Side-chain replacements in a minibinder against camel nuclear receptor coactivator 5-like

A target isoleucine lay at the heart of the binding site, pairing its backbone with a binder strand while its side chain met a binder helix. The target was nuclear receptor coactivator 5-like from Camelus, and the binder was a 70-residue miniprotein. All structures, and every gain, loss or neutral effect described here, were computed rather than measured.

Target sequence: MIHLASESSLTRALQEVKDDGSPFCILVEQSNVKLSSCTVIMLHESIKIHRHMPLEDALVLVAKEHRRVFAKREQQERTETSLRAGDLVDDFLARECLTSYSVPSGIQHLLFLLNEGKHLYRNELDVLIDYLKTRKGQLEAILQKSQKILF

Starting binder: MTIKEVIKAFLKRFSSHSGDDDPDDEAIRDAVLELLERLLKLLPDSELDVVRLKAPKGGNMYAIFIKKKR

Predicted complex (target, then binder):
């Protein structure tokens, strides 16, 4: 929250805009009243200051840039969701299309005990954990190679 | 926040300070109020914050920060 009665310099105002991360700030002072103008400060890509901009032009500029900036942020969120969906598709295709692998008999025994609801010894749990980590790494390596073929 | 609520908050916050009797500051506040009304109509999804600042050579200036509504 910025103080309403703050007596701070223009330099402090610019620093607060920069620190807050707001992409836009409009300044109005006495000289602007006569000219129906304002100062527009833009900070979203680089610092751009438009002094004595007529109010009509300032409103058009801010509305245009507001839509552009927030559309860009929304697109970045969509890209991240698409990448996670791609990981799930890759995992599904691996299960459906890659050849099955054999599970060592010692691991099969431990999995059988878990399926029966039996408590495993702590060292047996470590063995299973290490095996599962190895399988995950092998799957990741296989998918990395297939990525070049699919693209 | 509605346009009426923004106007009410602006008038309450700045009209209760010692700058209320300055006719130059009143003119600036009137211009800022009109600008706030127009911004809310153009950008209904925005959140507006207003700060009163001292200019380096004296006098008041008003800064309007424009954010995306949460």
């Amino acid at each position: 929250m910025i103080h309403l009665a703050s007596e701070s310099s223009l330099t402090r105002a610019l620093q607060e805009v920069k620190d807050d991360g707001s992409p836009f700030c409009i300044l109005v002072e006495q000289s602007n009243v006569k000219l129906s103008s304002c100062t527009v400060i833009m900070l979203h890509e680089s610092i751009k200051i438009h002094r004595h901009m007529p109010l009509e032009d300032a409103l058009v500029l801010v509305a245009k840039e507001h839509r552009r900036v927030f559309a860009k942020r929304e697109q970045q969120e969509r890209t991240e969701t698409s990448l996670r969906a791609g990981d799930l598709v890759d995992d599904f295709l691996a299960r459906e299309c890659l050849t099955s692998y054999s599970v060592p008999s010692g691991i099969q025994h431990l999995l059988f005990l878990l399926n029966e609801g039996k408590h495993l010894y702590r060292n047996e749990l470590d063995v299973l954990i290490d095996y599962l980590k190895t399988r995950k790494g092998q799957l990741e390596a296989i998918l990395q190679k297939s990525q070049k073929i699919l693209f | 926040m509605t346009i009426k609520e923004v106007i009410k908050a602006f008038l309450k916050r700045f009209s209760s300070h010692s700058g209320d009797d300055d006719p130059d500051d009143e003119a600036i506040r009137d211009a800022v109020l009109e600008l706030l009304e127009r911004l809310l109509k153009l950008l209904p999804d925005s959140e507006l914050d207003v700060v009163r600042l001292k200019a380096p050579k004296g006098g008041n200036m008003y800064a309007i920060f424009i954010k995306k509504k949460r």

That isoleucine was target I26. In the starting design, Y62, I64 and I66 of the binder's second strand formed backbone hydrogen bonds with target V28, I26 and F24, respectively. The binder's second helix laid I28, V32, L35, L39 and L42 across a largely nonpolar surface that included target I26, V28, V33, L55 and L59. Each mutant was made from, and compared with, the current lead, which was initially this design.

1. With I28S+K68H, the binder was predicted to hold the target less firmly, and neither replacement was kept. Binder I28, in the second helix, had packed against target V28, E29, Q30 and V33, whereas the small, polar serine only grazed Q30 and V33. In the binder's tail, H68 rested on target F70 as the lysine had, so the lost helix packing was the likelier cause.

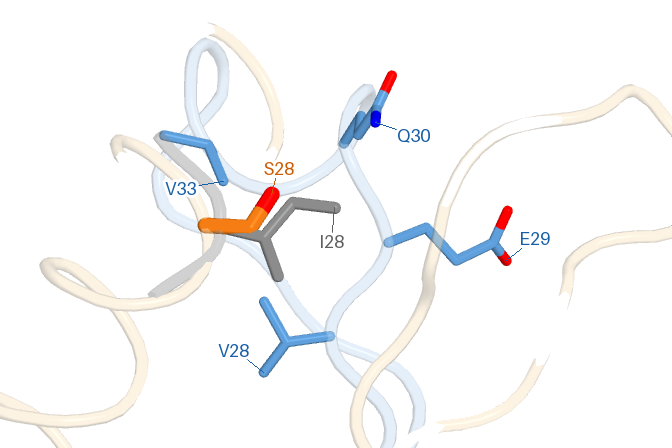
Binder replacement I28S, with the old side chain in gray, the new one in orange and target V28, E29, Q30 and V33 in blue. Each close-up shows one of several predicted models, with close polar atoms joined by dashes; the text goes by what most predictions agree on, which may be fewer bonds.

2. For A31Y+L53R+K68L, the predicted result was an improvement, and this mutant became the current lead. Binder A31 had scarcely reached target V33 from the second helix. The tyrosine spread over target V28, N32, V33, S36 and L55 and hydrogen-bonded to the backbone of S37. Binder L68 extended the tail's contact from target F70 to H66, V69 and R73, while R53, in the binder's first strand, gave up the leucine's contact with target A13. Added burial at binder positions 31 and 68 probably explained the gain, although their shares could not be separated.

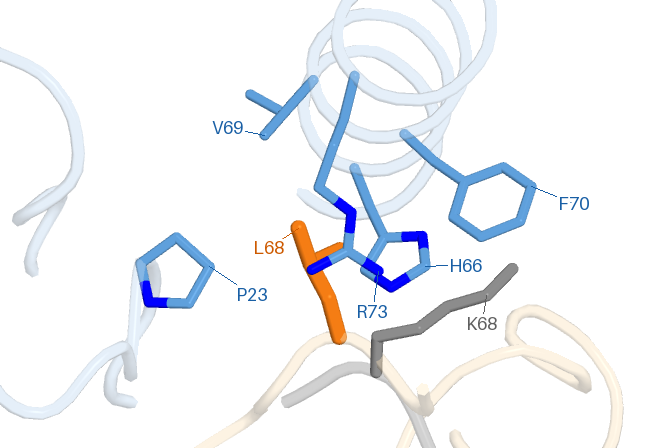
Binder replacement K68L beside target P23, H66, V69, F70 and R73.

3. After L35D+I66V+R70Q, the binder showed a large loss in predicted affinity, and the current lead was retained. No reliable bound arrangement emerged, so only the former contacts offered clues. Binder L35 had packed against target L55, and binder I66 against target F24 and I26, while the terminal R70 had made only glancing contact. A carboxylate on the nonpolar helix face was a plausible cause, since burying an unpaired charge is costly.

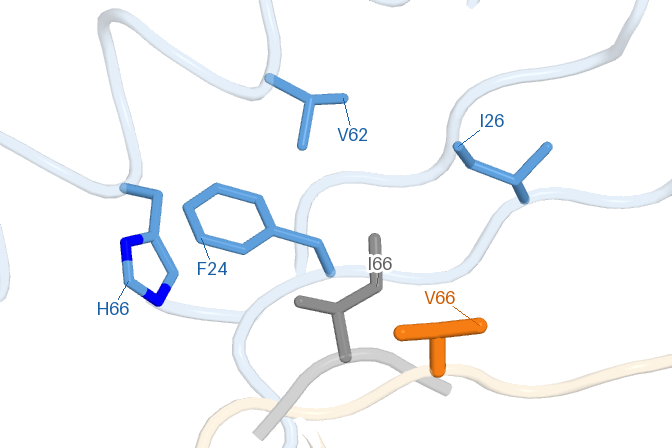
Binder replacement I66V, superimposed on the earlier design's pose, with target F24, I26, V62 and H66.

4. Incorporating D24A+L42W left predicted affinity essentially unaltered, and the pair was not carried forward. Early in the binder's second helix, alanine lost the hydrogen bond and most of the packing that D24 had made with target Q30. At the far end, tryptophan lay against target V60 and A63, where leucine had met target L59. The two effects may have cancelled, or both may have been small.

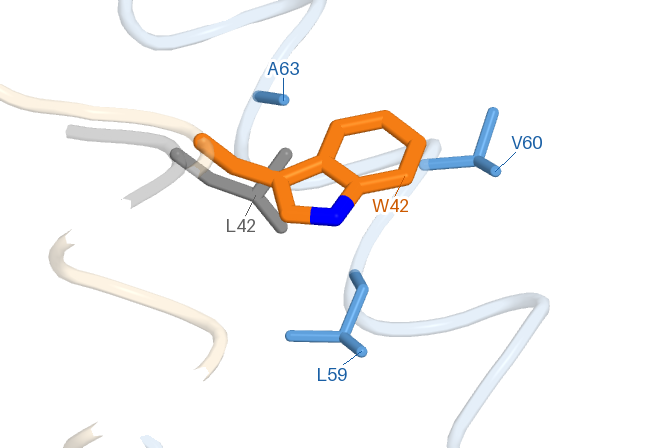
Binder replacement L42W with target L59, V60 and A63.

5. The I28S+F65E+R70N mutant was modelled as binding less tightly than the current lead and was set aside. Serine again gave up the packing of binder I28. On the second strand, binder F65 had covered target V17, S22 and C25; glutamate lost those contacts and brought a negative charge near target D20. Binder position 70 remained peripheral, so lost packing and charge repulsion seemed the likely explanations.

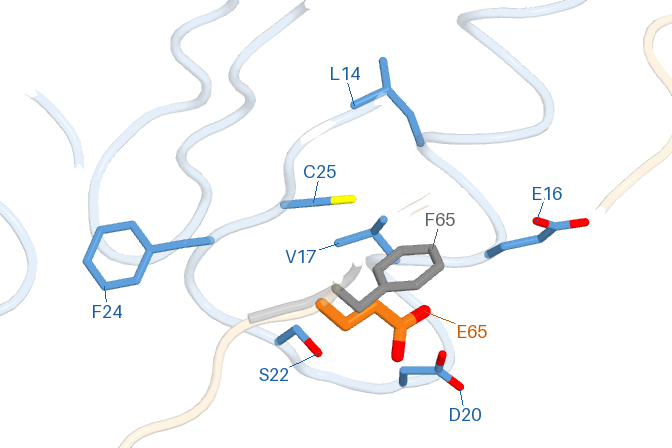
Binder replacement F65E among target residues including V17, D20, S22 and C25.

6. With P56F+I66V, the binder held the target less firmly in the prediction, and the current lead stood. Phenylalanine gave binder loop position 56 a contact with target S6, where proline had had no steady partner. Binder V66 kept its backbone pairing and packing with target F24 but no longer reached I26. The shorter side chain may have left a gap, although removing proline could also have loosened the loop.

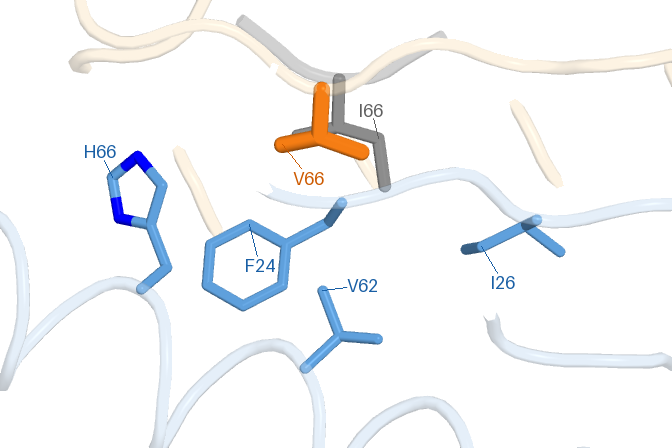
Binder replacement I66V with target F24, I26, V62 and H66.

7. V6A+K69P amounted to a computed improvement, and both replacements passed into the current lead. Binder position 6, in the first helix, had no steady target contact before or after. In the tail, P69 preserved the lysine's backbone hydrogen bond to target R73 and added packing against target H66 and F70. Nearby, binder S46 and K67 gained hydrogen bonds to target H66 and S22, respectively. Proline restricts the backbone and may have steadied the tail against the target helix, though an indirect effect of V6A was not excluded.

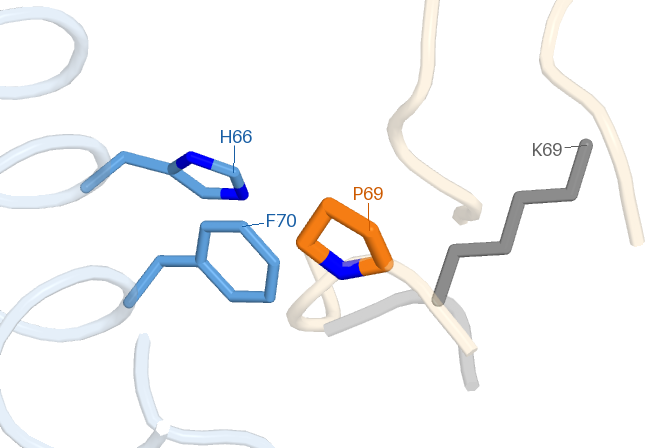
Binder replacement K69P with target H66 and F70.

8. After A27I+P69L, predicted affinity fell relative to the current lead, which was kept. Isoleucine at binder position 27 only brushed target V33, as alanine had. Binder L69 lost the proline's contact with target H66 and its hydrogen bond to target R73, and hardly met F70. This suggested that the shape of proline mattered more here than nonpolar character alone.

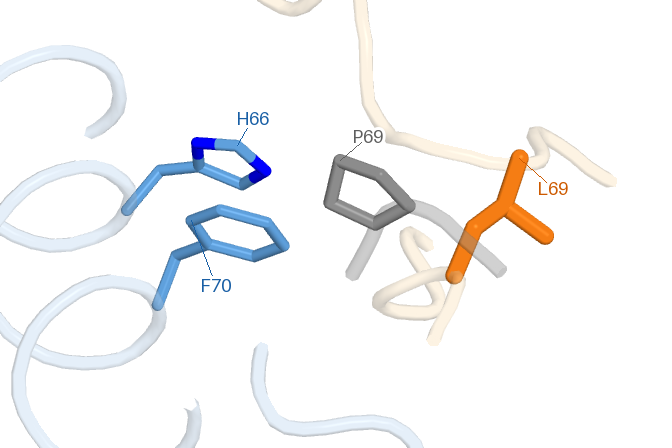
Binder replacement P69L with target H66 and F70.

9. Incorporating D25E+P56S made no appreciable difference to computed affinity, and neither replacement was adopted. Binder E25 gained only a faint contact with target Q30. Binder P56 rested on target S8 in the current lead; serine instead packed against target A5 and hydrogen-bonded to its backbone and to target S9. The extra bonds brought no evident benefit, perhaps because they merely replaced bonds to water.

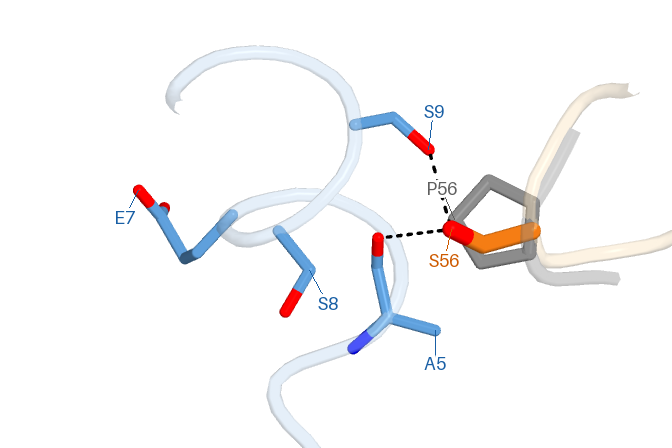
Binder replacement P56S with target A5, E7, S8 and S9.

10. The L42E+L43I+F65E mutant was predicted to bind less tightly than the current lead and was dropped. Binder I43, just beyond the second helix, preserved the leucine's contacts with target A63 and H66, but binder E42 lost the packing against target L59. Binder E65 still touched target V17, yet lost S22 and C25 and lay near the acidic E16 and D20. Both glutamates appeared poorly matched to their surroundings.

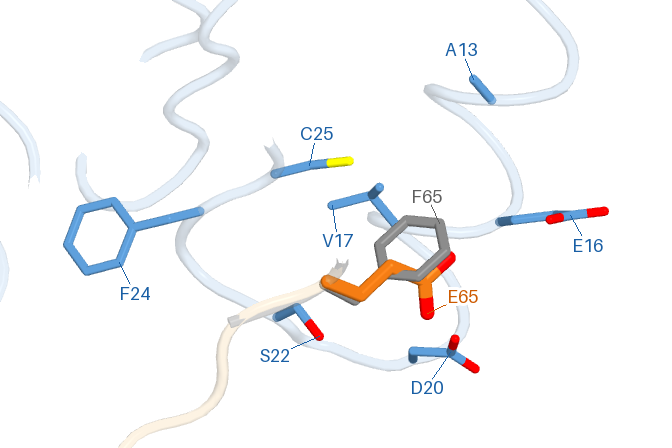
Binder replacement F65E among target residues including E16, V17, D20, S22 and C25.

11. With A27I+I28M+I64Y, the binder was predicted to hold the target far less firmly, leaving the current lead in place. Binder I27 stayed marginal, and M28 reached the same target residues as the isoleucine it replaced. The backbone of binder Y64, however, paired with target V28 instead of I26, and the binder shifted on the target. The bulky ring may have been incompatible with the original strand alignment.

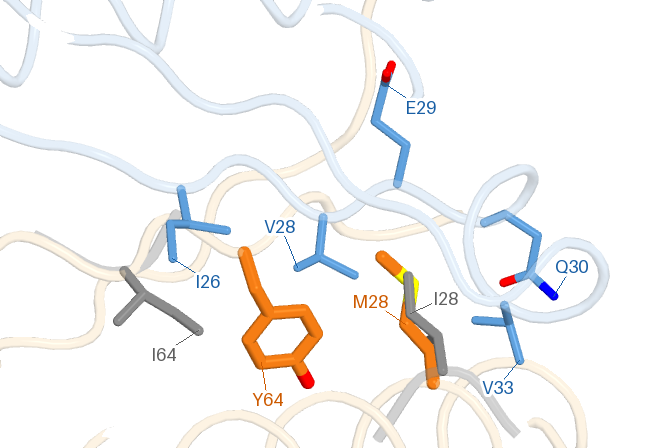
Binder replacements I28M+I64Y with target I26, V28, E29, Q30 and V33.

12. For Y31W+L43E+P56R, the prediction was a large setback, and nothing was carried forward. Binder W31 kept the hydrogen bond to target S37 but lost N32 and V33. Binder E43 traded packing against target A63 and H66 for a salt bridge with target R67, and binder R56 met target A5 instead of S8. Binder I28 and L35 also lost contact with target V28 and L59, respectively. The new charge pair apparently could not compensate for a less well seated helix.

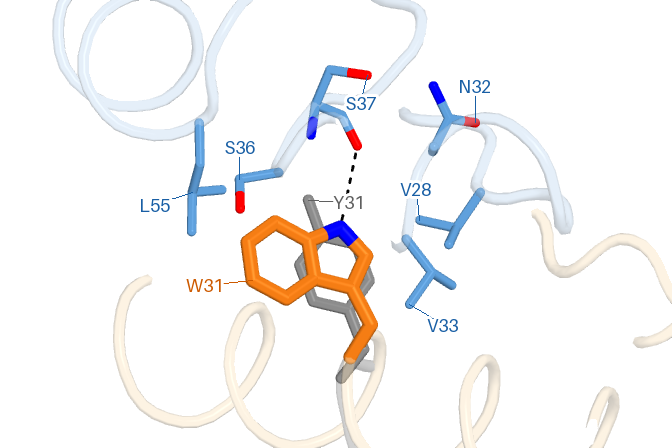
Binder replacement Y31W with target V28, N32, V33, S36, S37 and L55.

13. After I64M+I66S+K67R, the binder showed a steep loss in computed affinity, and the current lead was unchanged. Binder M64 kept its backbone pairing and added packing against target I26 and V28, while binder R67 formed a salt bridge with target E16 as well as D20. Binder S66, however, lost both the backbone pairing with target F24 and the packing against I26. The binder shifted, and its V32 and L43 left target V28 and A63. Loss of the anchor at the strand's end may have driven the rearrangement.

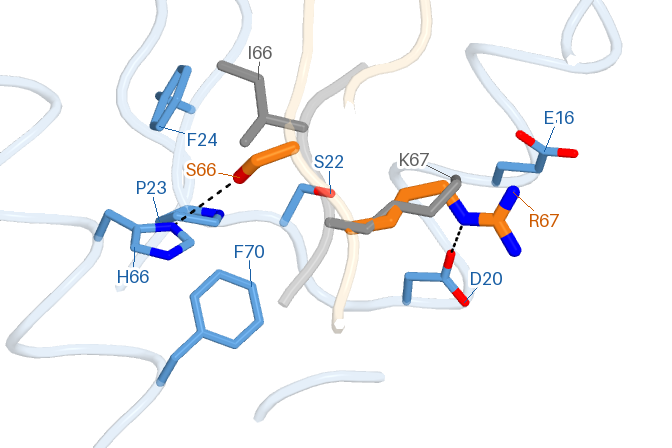
Binder replacements I66S+K67R, with the old binder superimposed on the new pose, near target residues including E16, D20, S22 and F24.

14. Incorporating L39F+L42E+Y62N sharply reduced predicted affinity, and the mutant was discarded. Binder F39 retained target I26 and L59 and added V62, and binder N62 preserved the backbone pairing with target V28. Binder E42 again largely lost target L59, while binder Y31 and L35 parted from target L55 and L59, respectively. Crowding by phenylalanine, the new charge, or asparagine's weaker preference for strands could each have contributed.

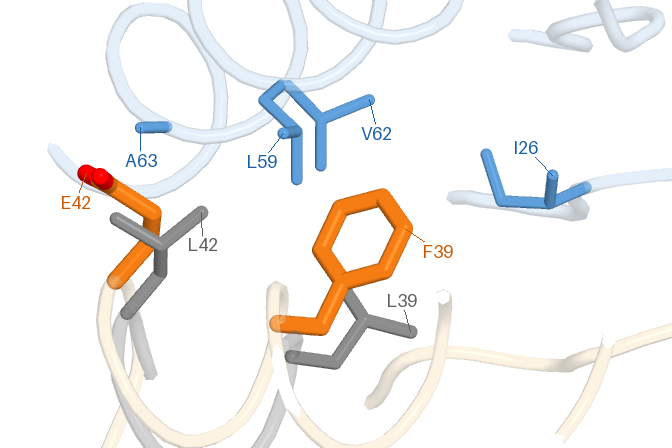
Binder replacements L39F+L42E with target I26, L59, V62 and A63.

15. The R38Y+R53K+I66N mutant was computed to bind far less tightly than the current lead and was not retained. It could not be placed on the target with confidence. In the current lead, binder R38 and R53 formed salt bridges with target E56 and E16, respectively, and binder I66 packed against target I26. Lysine preserved a positive charge, so the lost charge at binder position 38 and the polar side chain at 66 were the stronger suspects.

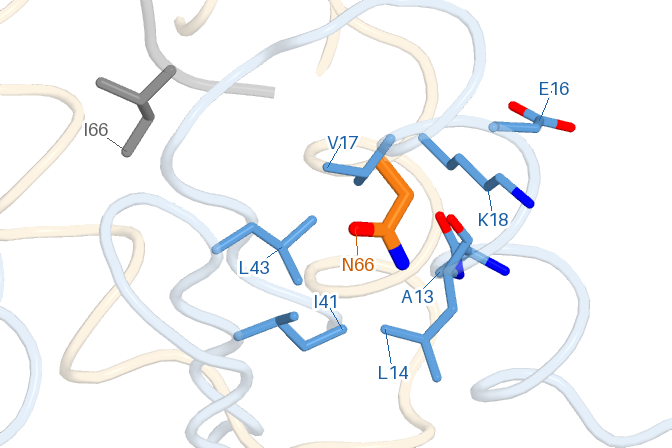
Binder replacement I66N, superimposed on the earlier design's pose, with target A13, L14, E16, V17, K18, I41 and L43.

16. With L35A+I64R+R70F, the binder was expected to hold the target far less firmly, and the replacements were rejected. The modelled complex was too uncertain to assign new contacts. Binder L35 had lain against target I26, L55 and L59, which alanine was probably too short to span. Arginine placed a long, charged side chain in the middle of the pairing strand, whereas binder position 70 had only skimmed target R73 and seemed less likely to matter.

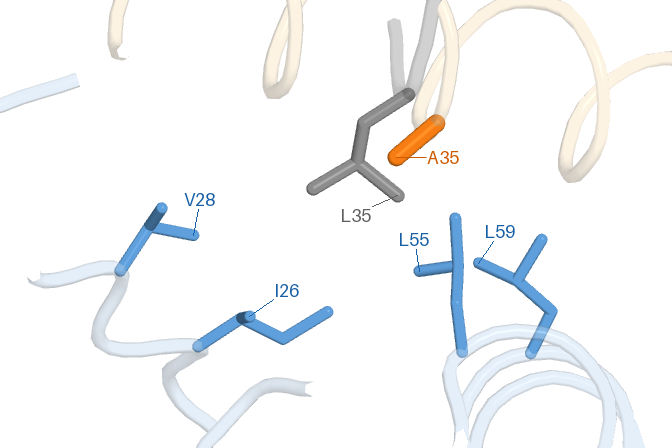
Binder replacement L35A with target I26, V28, L55 and L59.

The best design overall was mutant 7, which carried V6A+A31Y+L53R+K68L+K69P relative to the start. It was predicted to bind far better than the starting design, and its interface was modelled with confidence.

Final binder: MTIKEAIKAFLKRFSSHSGDDDPDDEAIRDYVLELLERLLKLLPDSELDVVRRKAPKGGNMYAIFIKLPR

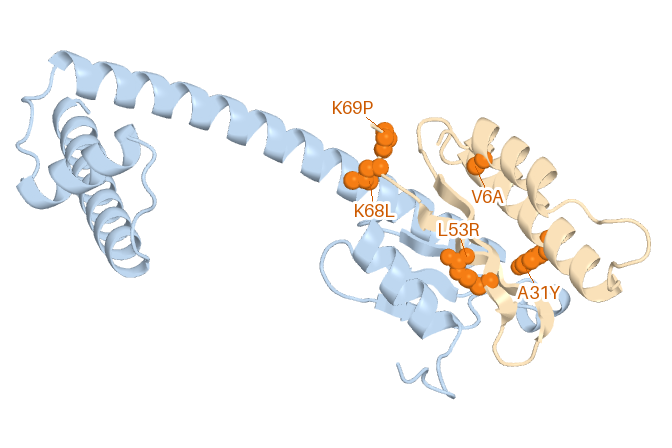
The whole final complex, with the target in pale blue, the binder in pale orange and side chains that differ from the start as orange spheres.

Taken together, the predictions favored a binder that paired a strand with target F24, I26 and V28 and covered the adjoining nonpolar surface with a helix. On the binder strand, they favored isoleucine at 64 and 66, with phenylalanine at 65 over target V17 and C25. Along the binder helix and the loop after it, they favored aliphatic side chains at 28, 32, 35, 39, 42 and 43, although tryptophan at 42 appeared tolerated, and a tyrosine at 31 that both packed and reached the backbone of target S37. In the binder's tail, leucine at 68 and proline at 69 suited the surface around target H66 and F70. Binder R38, R53 and K67 complemented target E56, E16 and D20, respectively.

The predictions disfavored mutants with smaller or polar side chains at binder positions 28, 35 and 66, acidic ones at 42, 43 and 65, longer or bulkier ones at 64, tryptophan at 31, or leucine at 69. New hydrogen bonds or salt bridges did not rescue mutants that had lost helix packing or strand pairing. Because every mutant combined several replacements, these preferences for individual positions remained inferences.